# A Nanobody Against an ATP-Binding Protein, Mutation by Mutation

The target is an ATP-binding protein.

Target sequence: MTDADGQRDESGSGPVSIGRMTLYPEPESVARARRWFRKFLDPYDLSCSLDDCVLMISELVTNAILYGEAEDEWRVRVEWWRVNEALRVDVHNPGFPAHVRMRQPTADEAHGRGLCLVNELSDSWSAGPSPFGGTVVSFLVDGAWKS

Starting nanobody: QVQLQESGGGLVQAGGSLRLSCAASGNTSSISIMGWYRQAPGKERELVASIDNGGSTNYADSVKGRFTISRDNAKNTVYLQMNSLKPEDTAVYYCAAEVVTPIAPGSKGFEVNVYWGQGTQVTVSS

Backbone model:
């Protein structure tokens, strides 16, 4: 688990951080997340559809803004990882009350949370408590890298 | 690590012009994108215009042809020239800088942080 540093000590076997950002809970942040996701991935050769991943990022960040809450100013945190052959994207809402258990969602749960595209386009996705407080929603795309 | 100071706001008659300035200080070499956003009372903050290090610009449809963003890299300053102002342009205008740094020294991964100015009021009277 990375902390504020974000650097992984391991080379070769553990998750590798591609990028991360903190977003204000505003509609413009969806566009900002899309733009930076494309820029972070630009130097990589992808086997997966970048456009599909951008749609999933848009859905996750939009969902985080709609369902996030806190007493004070809060942020959405996004992290992009290379995990062996997979791309993993984590979207955190640390302002959420921490009552969500990590679990594998069903198609009905994806529909009820407005995550139909993530359910349809990812190889897997999950939601649960965030180590930063609140909730994290993640998707994974297997075989994402050409090398 | 980046501080932004806006200036140039004020009261102007419809059809008039204003020029906003945003001076950046601190670790300015890591700034990748600068832009102007606005927030009218009761509304969400929205992009007005942005400019990247290569000079590529982006504008909201509502301001195209009337507003121009420009950048003076030597002064680390971004300008918004606002012409043909309308009452619906009334808002607090915020400068933002999107800063890219390595996650850690020697890392191939990057972190993006957004820094905001305090805002400057623009009021367009009819």

Every call on binding below, like every structure, comes from a computer prediction of the interface and not from a measurement.

## A104H and G109D

The modeled complex suggests that A104H with G109D, versus the starting nanobody, loosens binding to the target by a wide margin. Both positions sit in the binder's CDR3 loop (residues are numbered straight along the chain). In the starting design, A104 only grazes the target's D5, and G109 lies lightly against S17 and I18. The mutant has no reliably predicted pose, so its new contacts are unknown. One likely problem is size: glycine has no side chain, and aspartate puts a charged one close to the target. The starting design remains the incumbent.

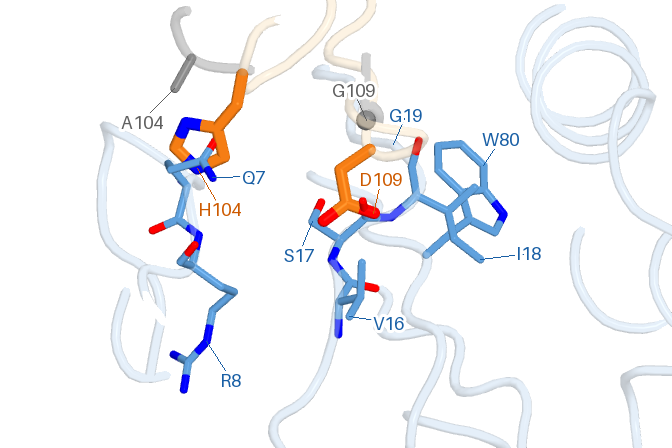
A104H and G109D laid onto the earlier design's pose, near target residues S17 and I18, with the old side chains gray, the new ones orange and the target blue. In every panel, a dashed line is a polar contact in that particular model; the discussion ignores those that don't recur across predictions.

## A104D and E111W

Mutant: A104D and E111W; predicted classification: strongly affinity-reducing. In the incumbent, the binder's E111, late in CDR3, packs on the target's R20 and forms a salt bridge with it. Tryptophan has no charge to offer that arginine, which probably hurts. A104 has only its faint touch on D5 to lose. The model can't place this mutant with confidence either, and the two mutations can't be separated. The incumbent stays.

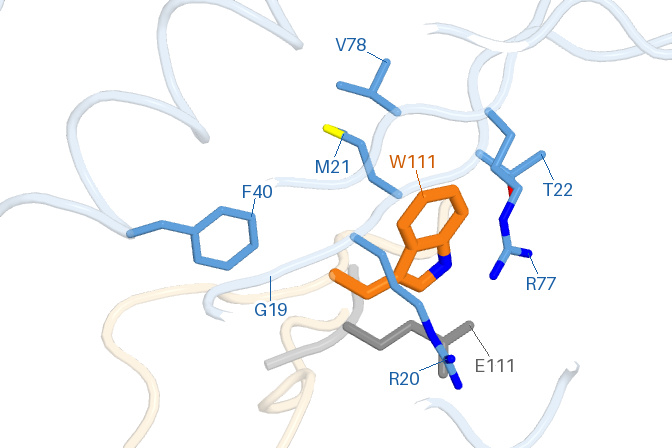
E111W laid onto the earlier design's pose, with target residues R20, M21 and F40 among those drawn.

## G109E and F110A

Logged G109E with F110A. Predicted affinity for the target: much worsened. The incumbent's F110 does two jobs: its side chain packs on the target's F40, while its backbone pairs with the backbones of I18 and R20. Alanine could still offer a backbone, but it has little bulk to set against F40, a plausible reason for the drop. G109E also adds a large charged side chain beside S17 and I18. With no dependable pose, the blame can't be divided, and the incumbent is unchanged.

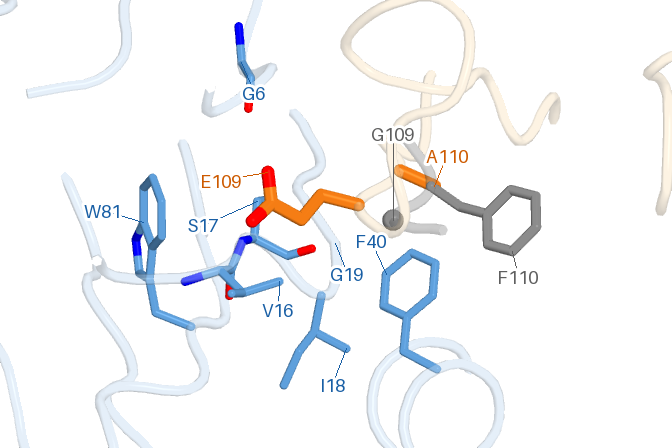
G109E and F110A laid onto the earlier design's pose, near target residues S17, I18 and F40.

## S32I and E111N

The modeled complex suggests that S32I with E111N, versus the incumbent, loosens binding to the target substantially. The binder's S32, in CDR1, rests against the target's W36, while E111 holds its salt bridge with R20. Asparagine is polar but uncharged, so it cannot replace that salt bridge, and this may be the main cost. Isoleucine's share is unknown, since the mutant's pose is not trustworthy. The incumbent holds.

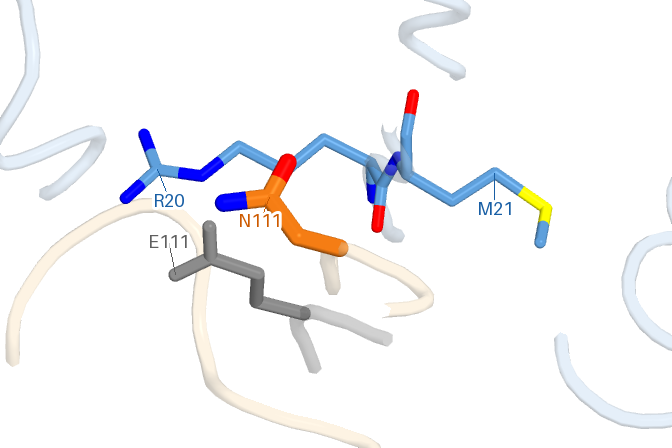
E111N laid onto the earlier design's pose, beside target residues R20 and M21.

## E111W and V112L

Mutant: E111W and V112L; predicted classification: strongly affinity-reducing. The incumbent's V112 is well buried, packing on the target's M21, W36 and F40 while its backbone pairs with that of R20. Leucine is only modestly larger and just as greasy. Losing the negative charge at 111, opposite R20, is the easier change to suspect, though the pair was tested together and no confident pose emerged. Neither mutation is carried forward.

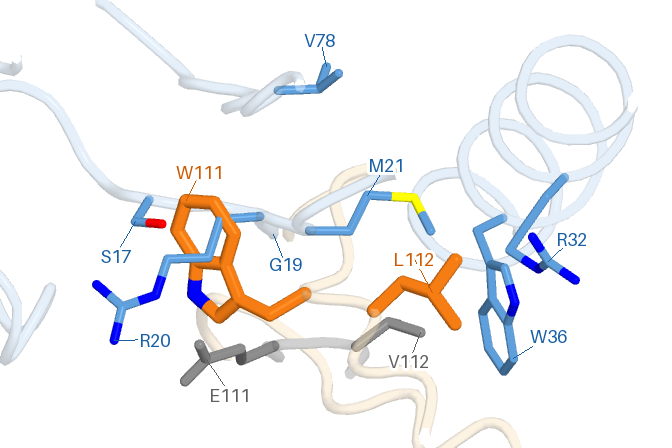
E111W and V112L laid onto the earlier design's pose, with target residues R20, M21 and W36 among those drawn.

## I103Q and V114Y

Logged I103Q with V114Y. Predicted affinity for the target: much worsened. I103, in the middle of CDR3, packs on the target's G19 and R20; V114, at the loop's far end, packs on R32. Glutamine swaps a greasy side chain for a polar one, and tyrosine is far bulkier than valine, so either may fit poorly. The prediction gives no firm pose to settle which matters more. The incumbent stays.

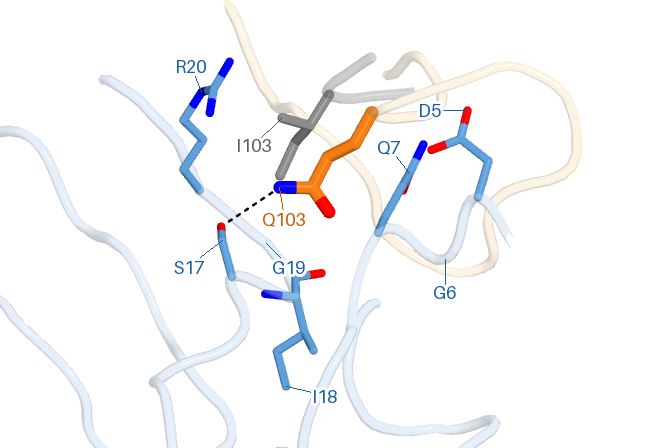
I103Q in CDR3, near target residues S17, G19 and R20.

## A104S and G109S

The modeled complex suggests that A104S with G109S, versus the incumbent, loosens binding to the target by a wide margin. This time the mutant's contacts are visible. S109 packs on the target's S17 and hydrogen-bonds to its backbone, an apparent gain. S104 loses the slight touch on D5, and the binder's I103 no longer packs on G19. The new hydrogen bond evidently doesn't make up for the rest, but these small shifts don't fully explain so large a predicted loss. The incumbent is kept.

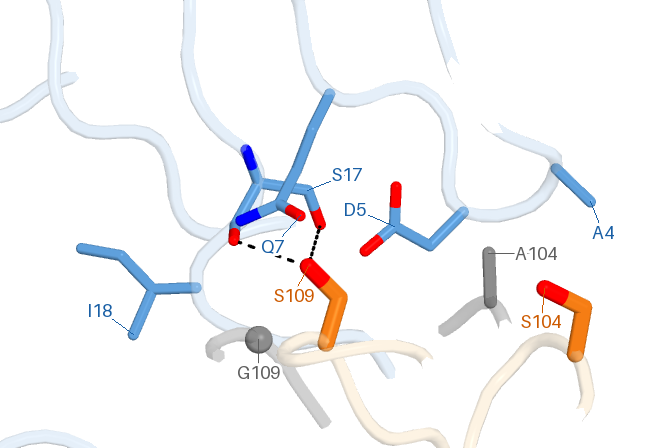
A104S and G109S in CDR3, near target residues D5, S17 and I18.

## I33L and G109A

Mutant: I33L and G109A; predicted classification: affinity-reducing. In the incumbent, the binder's I33, in CDR1, packs on the target's W36. L33 loses that packing and merely grazes R35. A109 does pack on S17 and I18, yet the neighboring F110 loses its backbone pairing with I18. Leucine and isoleucine are equally greasy, so the shape of the side chain may be what counts at 33. The two mutations remain entangled, and neither is kept.

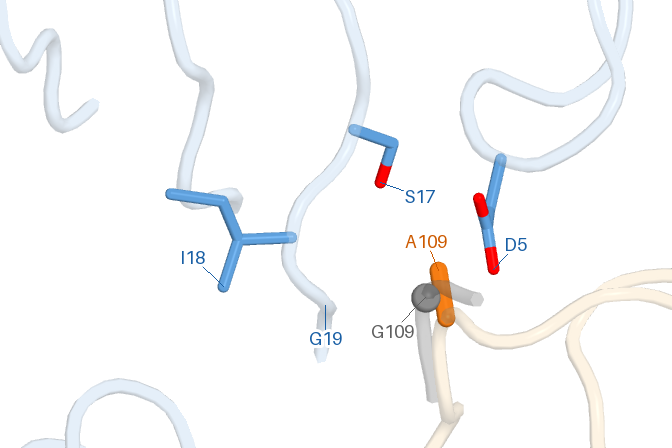
G109A in CDR3, near target residues S17, I18 and G19.

## E98K and S107I

Logged E98K with S107I. Predicted affinity for the target: much worsened. E98, at the start of CDR3, is a busy residue in the incumbent: it forms salt bridges with the target's R32 and R35 and hydrogen-bonds to W36. Lysine reverses the charge, likely turning attraction to two arginines into repulsion. S107 only skims Q7, so it has less to lose. The mutant's pose is unreliable, and the incumbent carries on.

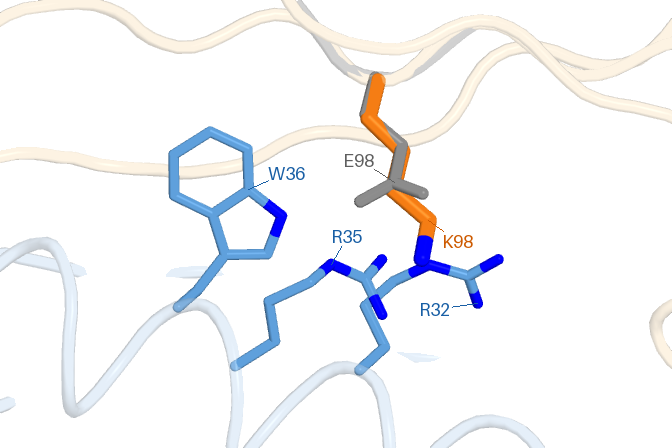
E98K laid onto the earlier design's pose, facing target residues R32, R35 and W36.

## I103G and E111Q

The modeled complex suggests that I103G with E111Q, versus the incumbent, loosens binding to the target substantially. Glycine removes the side chain that packs on the target's G19 and R20. Glutamine is close to glutamate in size but has no charge for the salt bridge with R20. Both losses probably count, though without a confident pose they can't be weighed separately. The incumbent stands.

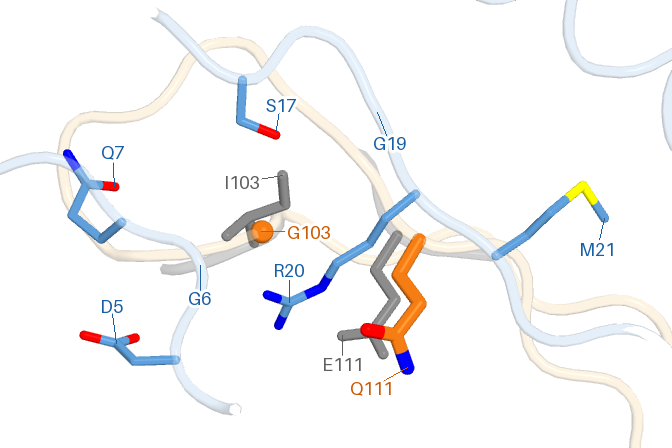
I103G and E111Q laid onto the earlier design's pose, with target residues S17, G19 and R20 among those drawn.

## S32K and I103M

Mutant: S32K and I103M; predicted classification: strongly affinity-reducing. The contacts look healthier than that. K32 packs on the target's W36 just as S32 did. M103 keeps R20, gives up G19 and picks up S17, while the binder's V100 gains packing on F40. Methionine is longer and more flexible than isoleucine, which may suit this spot less well, but the contacts alone don't account for the result. Both mutations are dropped.

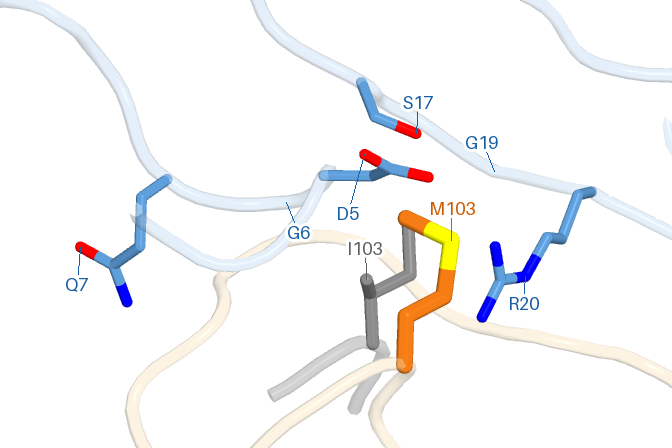
I103M in CDR3, near target residues S17, G19 and R20.

## S32E and I103K

Logged S32E with I103K. Predicted affinity for the target: much worsened. Here position 32, beside W36, becomes negative, and position 103, which packs on G19 and R20, becomes positive. Lysine near the target's R20 sets like charge against like, a probable penalty. No confident pose is available to show where either side chain goes, so the effect of glutamate at 32 stays open. The incumbent is unchanged.

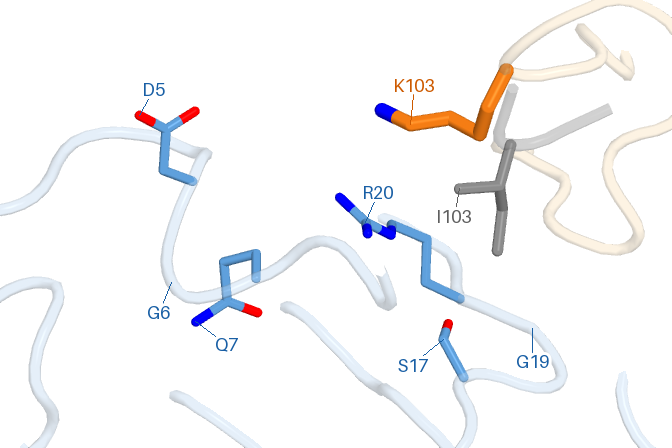
I103K in CDR3, near target residues S17, G19 and R20.

## F110W and V112M

The modeled complex suggests that F110W with V112M, versus the incumbent, tightens binding to the target. W110 keeps both the packing on F40 and the backbone pairing with I18 and R20. M112 keeps everything V112 had, adds packing on R32, and its backbone now pairs with T22 as well as R20. Nearby, V100 gains F40 and I103 gains S17. Methionine's longer greasy side chain probably helps fill this buried patch, though the two mutations were only tried together. Both are carried forward in the new incumbent.

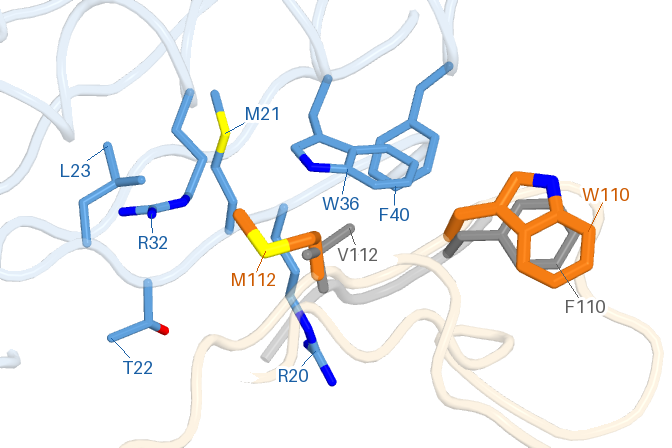
F110W and V112M in CDR3, with target residues R20, T22, R32 and F40 among those drawn.

## S32K and W110L

Mutant: S32K and W110L; predicted classification: affinity-enhancing. K32 packs on the target's W36, as S32 did. L110 preserves W110's packing on F40 and its backbone pairing with I18 and R20. The listed contacts are therefore the same before and after, and they don't explain the gain or say which mutation brings it. What they do show is that a greasy side chain at 110 needn't be aromatic to cover F40. This mutant becomes the incumbent, now carrying K32, L110 and M112.

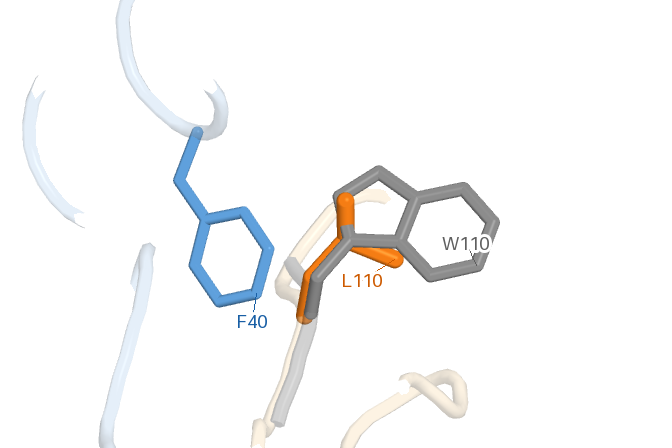
W110L in CDR3, beside target residue F40.

## S107T and K108L

Logged S107T with K108L. Predicted affinity for the target: maintained, or close to it. In the incumbent, S107 has no lasting contact with the target, and neither does T107. K108 grazes Y44, and so does L108. Changing side chains that do so little at the interface would be expected to matter little. With no clear gain, the incumbent stays as it was.

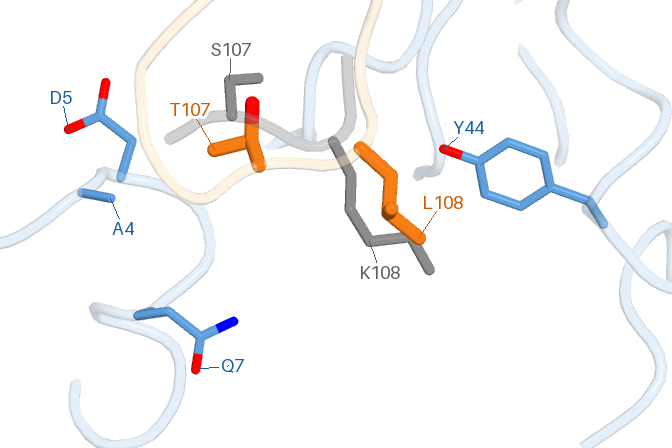
S107T and K108L in CDR3, near target residues D5, Q7 and Y44.

## V100T and I103V

The modeled complex suggests that V100T with I103V, versus the incumbent, loosens binding to the target by a wide margin. T100 still packs on the target's W36 and F40. V103 keeps R20, and its backbone gains a hydrogen bond there, but it loses S17 and G19. Elsewhere, the binder's I33 loses R35 and L110 loses its backbone pairing with I18. Valine is one carbon shorter than isoleucine, perhaps too short to reach everything isoleucine did. The incumbent is kept.

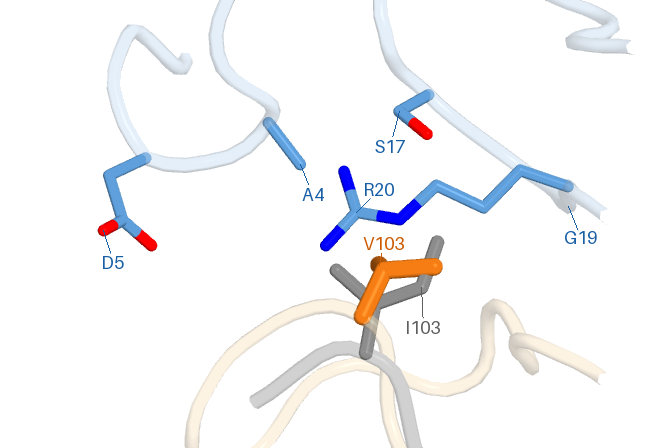
I103V in CDR3, near target residues S17, G19 and R20.

## S107R and V114R

Mutant: S107R and V114R; predicted classification: strongly affinity-reducing. R107 makes no steady contact with the target. R114 still packs on Y24 and gains a salt bridge with E26, but it also sits near the target's R32, where like charges repel. Other binder residues lose out: R45 its salt bridge with E26, Y37 its packing on E28, and M112 its backbone pairing with T22. The new salt bridge seems to come at the expense of an old one. The incumbent holds.

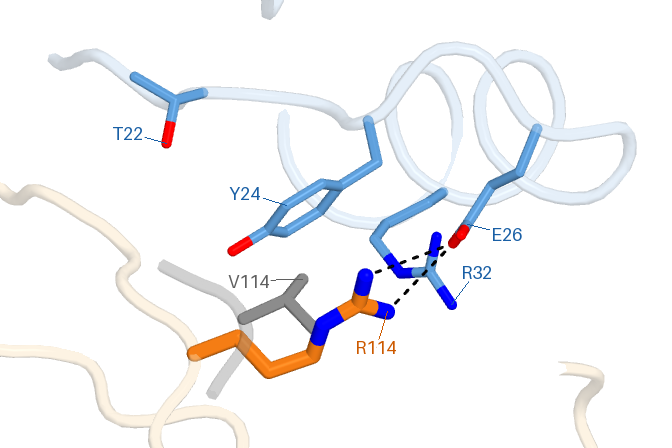
V114R at the end of CDR3, near target residues Y24, E26 and R32.

## E98T and S107L

Logged E98T with S107L. Predicted affinity for the target: much worsened. Threonine can't form the salt bridges that E98 makes with the target's R32 and R35, and this lost charge is the likeliest cause. S107 had no steady contact to lose. The pose is again too uncertain to read, and neither mutation is kept.

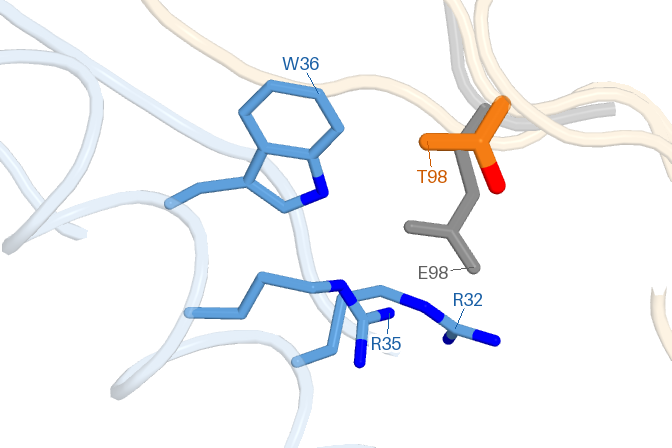
E98T laid onto the earlier design's pose, facing target residues R32, R35 and W36.

## The best design overall

The best design is the S32K and W110L mutant, which differs from the starting nanobody by S32K, F110L and V112M. It is predicted to bind far better than the start, with a confidently modeled interface.

Final nanobody: QVQLQESGGGLVQAGGSLRLSCAASGNTSSIKIMGWYRQAPGKERELVASIDNGGSTNYADSVKGRFTISRDNAKNTVYLQMNSLKPEDTAVYYCAAEVVTPIAPGSKGLEMNVYWGQGTQVTVSS

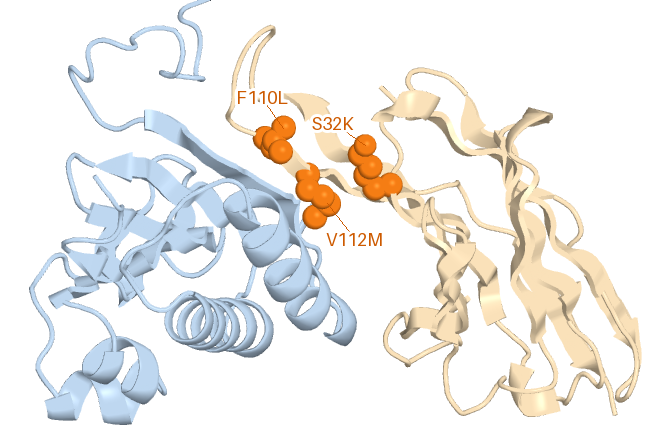
The whole final complex, with the target in pale blue, the binder in pale orange and the side chains that differ from the start as orange spheres.

## What this target wants from a binder

The predictions favor negative charge on the binder facing the target's arginines. E98 meets R32 and R35, and E111 meets R20; every replacement tried at either position did much worse, always alongside a second mutation. Positive charge near these arginines is best avoided.

They also favor greasy side chains against W36, F40 and M21. Position 112 seems to welcome methionine, and 110 accepts tryptophan or leucine, while the one mutant with alanine there fared badly. Isoleucine looks hard to replace at 103, where five alternatives of varied size and polarity all came with large predicted losses, and probably at 33, where only leucine was tried. Valine at 114 is best left alone, as both larger side chains tried there did poorly.

Glycine at 109 appears worth keeping: even alanine and serine, which gained contacts, came in losing pairs. Lysine at 32 is acceptable beside W36, but its own contribution is unproven, since it appears in one losing pair and one winning pair. Positions 107 and 108 touch little and offer little to gain. Above all, the predictions favor keeping the CDR3 backbone paired with I18, R20 and T22, and judging a new contact by what it displaces.